A tryptophan lies amid the helical site on this target, a VanZ family protein from Neisseriaceae, with mostly hydrophobic residues on one side and several lysines on the other. The binder is an 82-residue minibinder that meets the site mainly through its second helix.

Target sequence: MIIPKNKWLIAAIAWAAASIYALIFREATGQNAPPFPHFDKLAHCLLFFAQFWLCSKIWLSAKRPIPFLWLMILASIWAACTELAQYFFTQTRQGDVWDALADMIGAGVALQIARIVQTKKSDKSRKNRIV

Starting binder: NEEHEEEEKATISLIKLIRSIGISIIRKLKKESPDNADEVAMVAGITLIILDPIADLFPDSPRVQEVAAEASKEVIEAALAQ

Structure prediction before any mutation:
Amino acid sequence: MIIPKNKWLIAAIAWAAASIYALIFREATGQNAPPFPHFDKLAHCLLFFAQFWLCSKIWLSAKRPIPFLWLMILASIWAACTELAQYFFTQTRQGDVWDALADMIGAGVALQIARIVQTKKSDKSRKNRIV
Amino acid sequence: NEEHEEEEKATISLIKLIRSIGISIIRKLKKESPDNADEVAMVAGITLIILDPIADLFPDSPRVQEVAAEASKEVIEAALAQ
Repeated sequence: MIIPKNKWLIAAIAWAAASIYALIFREATGQNAPPFPHFDKLAHCLLFFAQFWLCSKIWLSAKRPIPFLWLMILASIWAACTELAQYFFTQTRQGDVWDALADMIGAGVALQIARIVQTKKSDKSRKNRIV
Repeated sequence: NEEHEEEEKATISLIKLIRSIGISIIRKLKKESPDNADEVAMVAGITLIILDPIADLFPDSPRVQEVAAEASKEVIEAALAQ
């Protein structure tokens, strides 16, 4: 697997750092009442969607095949790591499997959209060569 | 072509909706406290990242590309405004 070195890689790394801050630091220091029920599930879903959309753009923008299998593995590892970190820092004893589910839904939707976009761009490239 | 036009119209409406939601949240966070800079940056970031795949789904539509680019500029301007 080759990782293109472009601005989307930088964006993906920056987003990962911001997500650590939002999920770990904000939970530990200022856990106010959520603005609505299940806000934490929405936040998990959106953060993972954004993370894995940015990851997919690394290859998509470089016009290289997106490594969907490796990105799904990374998503599973990232979700497990964030759940473990929250277990240690939130003073709760139970892992929240619903947070992990929200994470994987967000990542999965991002990667499915990326698959569709890759297909559309592949078809456009083929038509241009024929013309 | 009528089906393609309907998809384009719906997509432009979705882009404008996402922009409006993002800007509304950004303005509310700024109004509540100047200490909300981190939250403003996160909302702006999430909004921009959601707009990007929508534009990529319509690579052959100059109108969708233009509307998405303008929406992204408006989000950035709202985040940076005093």

Plausible as they may be, all structures and binding effects here are computed, and none is measured. Each mutant is made from, and compared with, the best design so far, called the parent. Mutations are always in the binder.

## Mutant 1

In our computational screen, Asp56Lys/Leu57Ile is predicted to weaken binding greatly. The parent's Asp56 forms salt bridges with target Lys57 and Lys121, while its Leu57 rests against target Ile113, Ile116 and Val117. The mutant cannot be placed reliably, perhaps because the new lysine faces like charges.

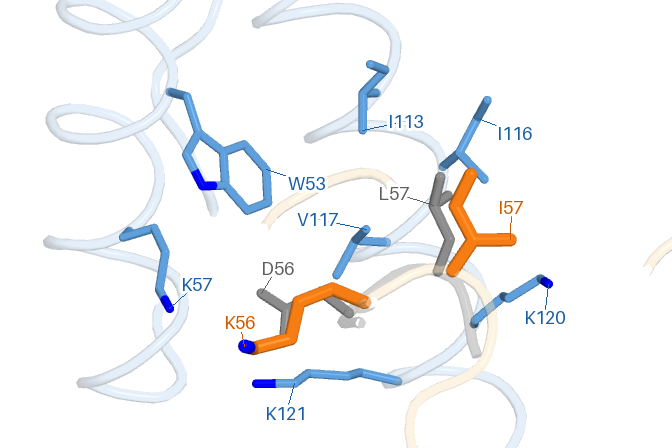
Asp56Lys/Leu57Ile near target Lys57, Ile113, Val117 and Lys121, with old side chains gray, new ones orange and target residues blue. Only one of the repeated predictions is pictured each time, with dashes for its possible hydrogen bonds; the text goes by what most predictions agree on, which may be fewer bonds.

## Mutant 2

What Asp56Glu/Asp60Ser does to predicted binding is weaken it. Glu56 keeps the aspartate's salt bridges, but Ser60, in the loop after the helix, touches target Lys124 without pairing with its charge. That loss may be the cost, though the longer glutamate could contribute.

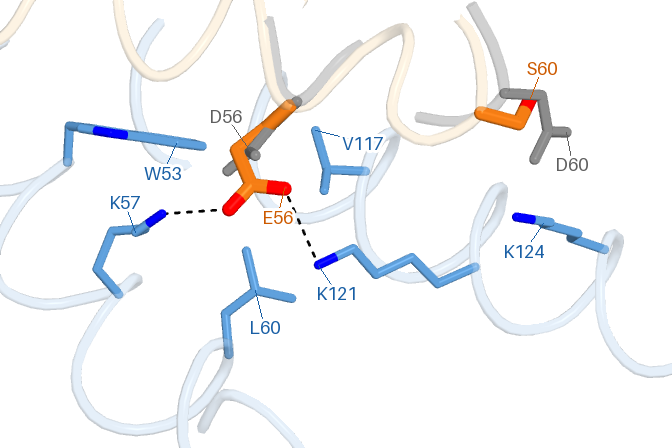
Asp56Glu/Asp60Ser with target Lys57, Lys121 and Lys124.

## Mutant 3

Swapped into the parent, Ile49Leu/Ile50Val leaves modelled binding about the same. Leu49 still meets target Trp15, Ala50 and Leu54 but loses target Trp53, and Val50 keeps the contact with target Phe49. Binder Asp38 also loses its hydrogen bond to target Tyr21. Similar aliphatic side chains seem tolerated here.

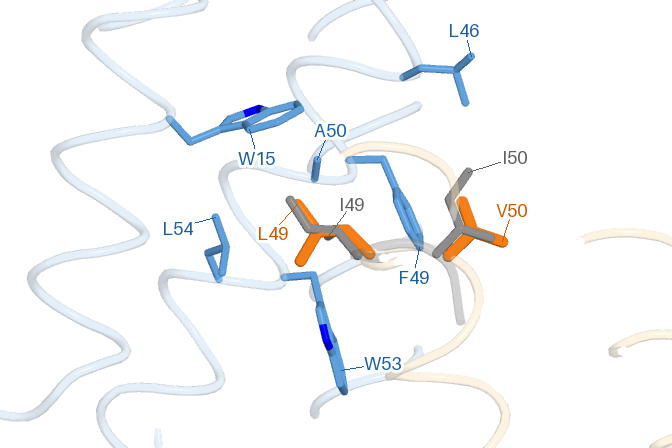
Ile49Leu/Ile50Val with target Trp15, Phe49, Trp53 and Leu54.

## Mutant 4

Ile46Met/Pro53Ala probably improves binding, according to the prediction. Met46 keeps the isoleucine's contacts with target Trp15 and Leu46 and also reaches target Leu47 and Ala50. Ala53 stays against target Trp53, though binder positions 50 and 53 draw away from target Phe49. Methionine's reach may help, as may removing a proline from the helix. This mutant becomes the parent.

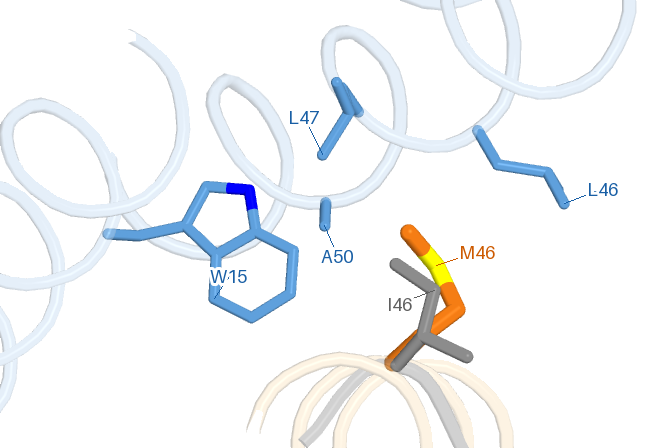
Ile46Met with target Trp15, Leu46, Leu47 and Ala50.

## Mutant 5

Our screen predicts that Gly45His/Asp52Leu sharply weakens binding. The parent's Asp52 hydrogen-bonds to target Trp53 and pairs with target Lys57, neither of which a leucine side chain can do. Histidine also adds bulk where Gly45 only grazes target Trp15. No dependable complex emerges to separate these explanations.

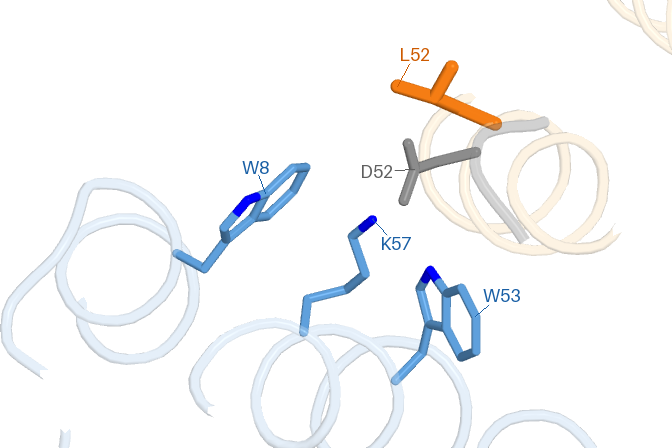
Asp52Leu with target Trp8, Trp53 and Lys57.

## Mutant 6

The expected effect of Glu39Phe/Leu57Arg is to weaken binding severely. Glu39 has no lasting target contact in this parent, whereas Leu57 occupies the hydrophobic patch around target Ile116. Arginine would bring positive charge to that patch, near target Lys120, but the mutant's placement is too uncertain to confirm a conflict.

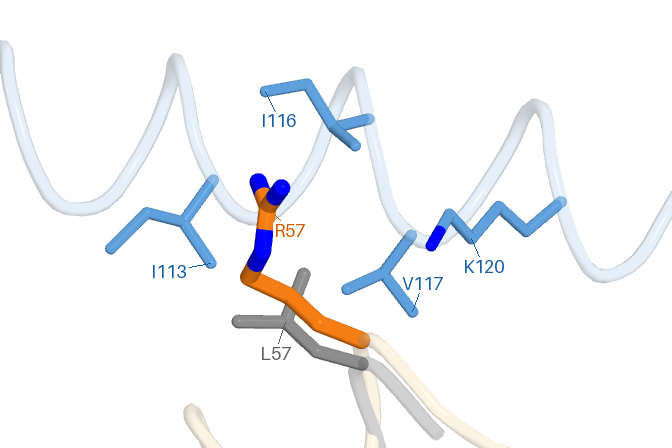
Leu57Arg with target Ile113, Ile116, Val117 and Lys120.

## Mutant 7

Introduced into the parent, Ile49Trp/Leu57Tyr badly impairs predicted binding. Both aliphatic residues, Ile49 between target Trp15 and Trp53 and Leu57 beside target Val117, give way to large rings. Crowding is a reasonable guess, since the model finds no convincing arrangement.

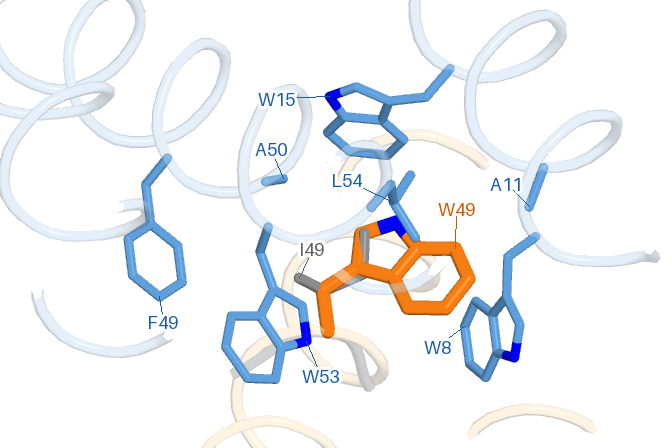
Ile49Trp with target Trp15, Ala50, Trp53 and Leu54.

## Mutant 8

Ile50Tyr/Asp52Met probably impairs binding heavily, as modelled. The parent's Ile50 only brushes target Phe49, so it has little contact to lose, though tyrosine might not fit. Methionine cannot reproduce Asp52's polar bonds to target Trp53 and Lys57. The binding mode is unresolved.

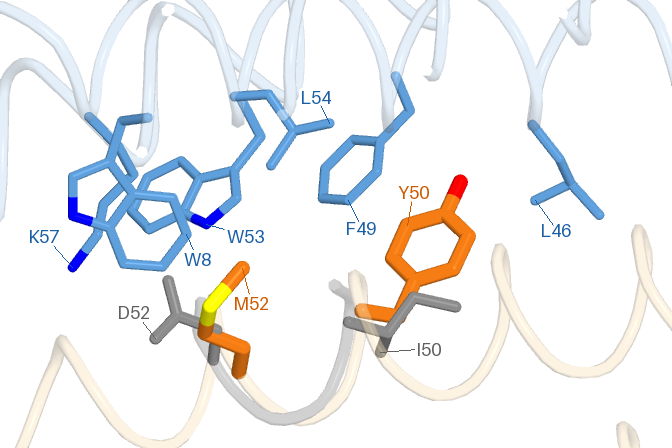
Ile50Tyr/Asp52Met with target Phe49, Trp53 and Lys57.

## Mutant 9

In the screen, Glu39Gly/Asp52Gly is predicted to weaken binding greatly. Gly52 has no stable target contact, and binder Asp56 loses its salt bridge to target Lys121. Gly39 skims target Arg26, which gains bonds from binder Asn36 and Asp38. These apparently fail to compensate, and the glycines may also loosen the helix.

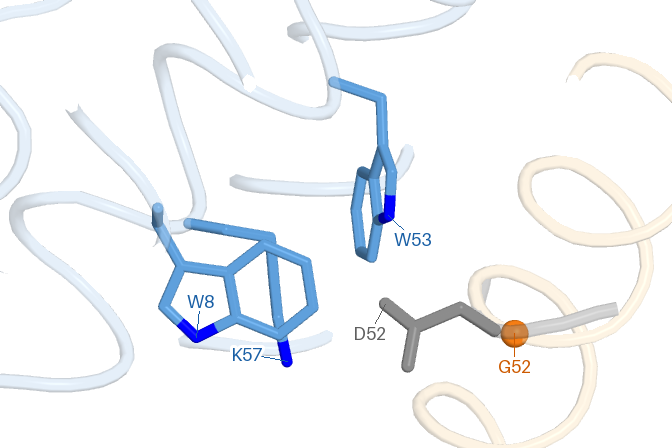
Asp52Gly with target Trp8, Trp53 and Lys57.

## Mutant 10

What Ile49Asn/Leu57Met does to computed binding is weaken it drastically. Asn49 loses target Trp15 and puts a polar amide among hydrophobic residues, while Met57 loses target Ile116. Binder Met46 slips off target Ala50, and binder Ile50 regains target Phe49. Poorer hydrophobic fit is a likely cause.

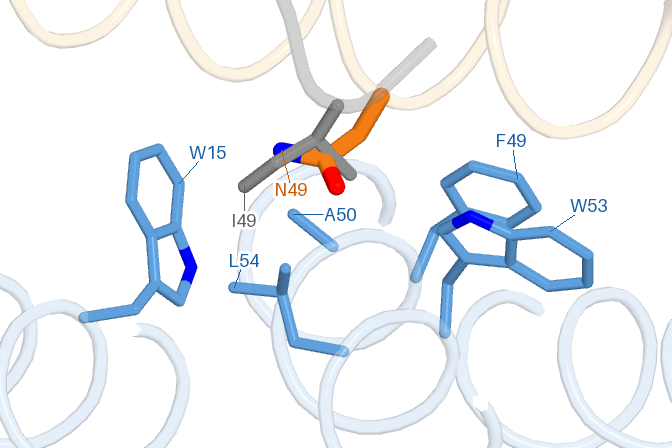
Ile49Asn with target Trp15, Ala50, Trp53 and Leu54.

## Mutant 11

Placed in the parent, Asp52Gln/Asp60Glu greatly impairs modelled binding, and no trustworthy complex results. Gln52 could still hydrogen-bond but lacks the charge that pairs with target Lys57. Glu60 lengthens the acid that pairs with target Lys124. Polarity alone may be insufficient at binder position 52.

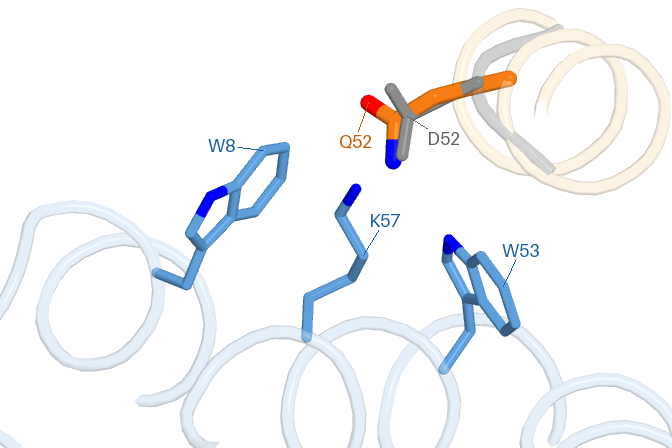
Asp52Gln with target Trp8, Trp53 and Lys57.

## Mutant 12

Asp38Phe/Val43Thr probably improves binding, by the prediction. Phe38 gives up a hydrogen bond to target Tyr21 but lies against that ring and target Ala18, Ala22 and Arg26. Neither Val43 nor Thr43 touches the target consistently, so the broader nonpolar contact is the likelier cause, although it is not tested alone. This mutant becomes the parent.

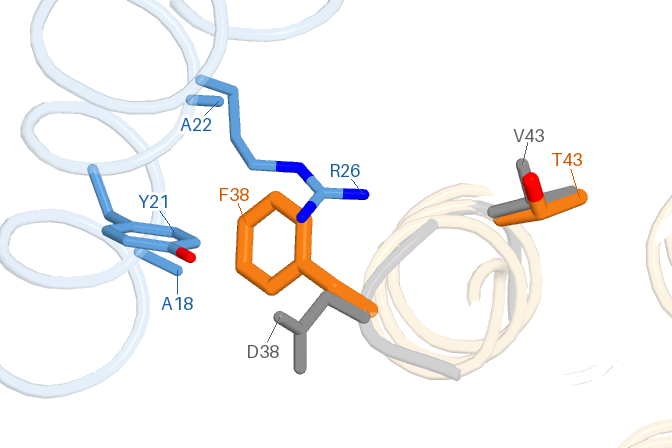
Asp38Phe/Val43Thr with target Ala18, Tyr21, Ala22 and Arg26.

## Mutant 13

Our screen predicts that Ile49Val/Ile50Val leaves binding essentially unchanged. Val49 trades target Trp15 for target Phe49 while keeping target Ala50, Trp53 and Leu54. Val50, like the isoleucine, hardly reaches the target. A slightly smaller branched side chain seems adequate at both positions.

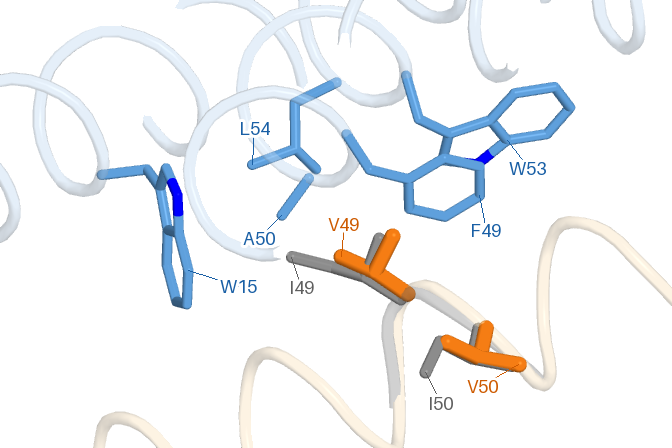
Ile49Val/Ile50Val with target Trp15, Phe49 and Trp53.

## Mutant 14

The predicted effect of Ile49Ala/Leu57Glu is to weaken binding. Ala49 retains only target Ala50. Glu57 keeps the backbone hydrogen bond to target Lys120 but loses target Ile116 and Val117. Reduced hydrophobic contact probably matters, though the contacts do not explain why the drop is milder than for Ile49Asn/Leu57Met.

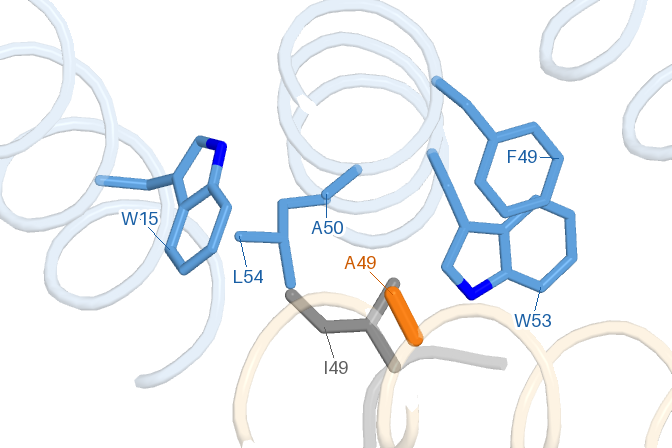
Ile49Ala with target Trp15, Ala50, Trp53 and Leu54.

## Mutant 15

Swapped into the parent, Asp56Ile/Asp60Gln impairs computed binding. Ile56 still touches target Trp53 and Val117, and Gln60 grazes target Lys124, but the salt bridges of both aspartates are gone. Binder Pro59 also leaves target Lys120. Neutral side chains appear to suit this lysine-rich end poorly.

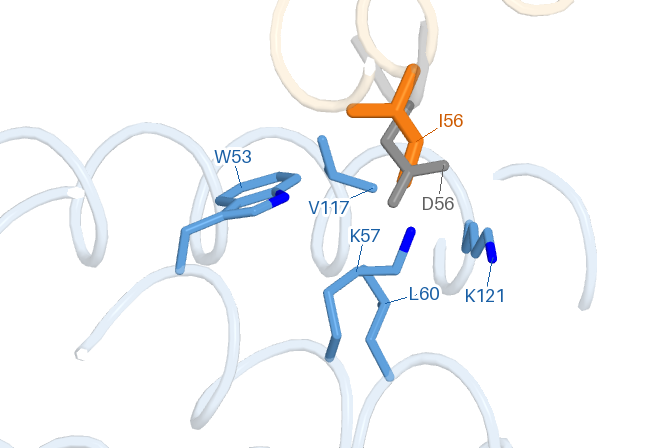
Asp56Ile with target Trp53, Lys57, Val117 and Lys121.

## Mutant 16

Met42Phe/Asp52Phe probably impairs binding severely, as computed. Phe42 stays against target Trp15 and exchanges target Ala18 for target Leu47. Phe52 scarcely reaches target Trp53 and forms neither of the aspartate's polar bonds. As with the other Asp52 replacements, their loss may dominate.

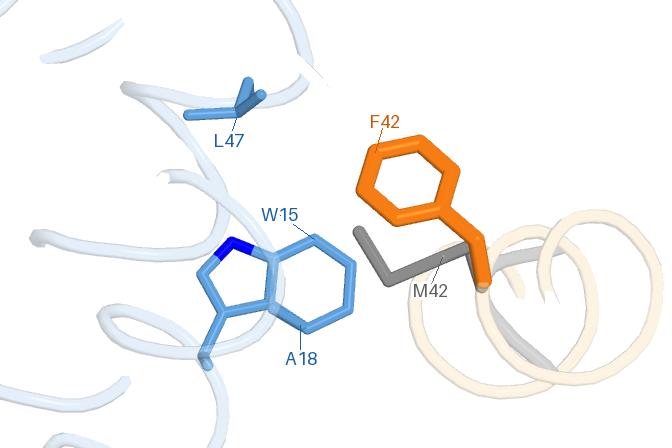
Met42Phe with target Trp15, Ala18 and Leu47.

## What the target wants

The best design is mutant 12, which carries Asp38Phe/Val43Thr/Ile46Met/Pro53Ala. It has a confidently modelled interface and is predicted to bind far better than the starting binder.

Final binder: NEEHEEEEKATISLIKLIRSIGISIIRKLKKESPDNAFEVAMTAGMTLIILDAIADLFPDSPRVQEVAAEASKEVIEAALAQ

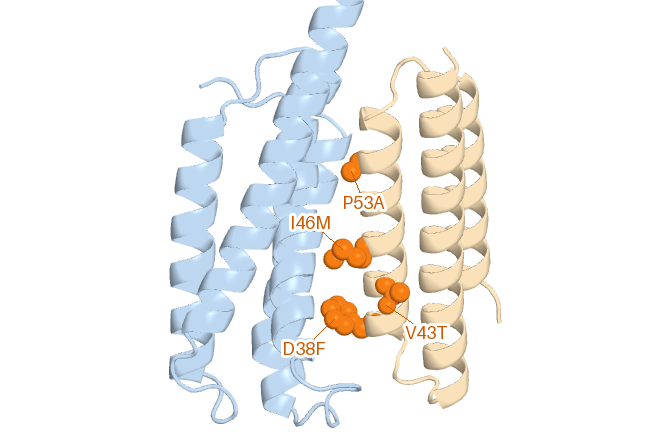
The final complex, with the target pale blue, the binder pale orange and side chains that differ from the start as orange spheres.

The predictions favor a helix that is hydrophobic along most of its binding face and acidic toward the target's lysines. Because mutations come in pairs, each position's preference is an inference.

On the binder's hydrophobic stretch, they favor Phe38 against target Tyr21, Met42 and Met46 around target Trp15, and Ala53 against target Trp53. Position 49 accepts isoleucine, leucine or valine, and position 50 isoleucine or valine. Leucine is preferred at 57, against target Ile113, Ile116 and Val117.

The favored acids are binder Asp52 for target Trp53 and Lys57, Asp56 for target Lys57 and Lys121, and Asp60 for target Lys124. Binder Glu39 also pairs with target Arg26 in the final model, though not in every parent. The predictions argue against neutralizing or reversing the three aspartates, especially Asp52, against replacing Leu57, and against a tiny, polar or bulky aromatic side chain at binder position 49.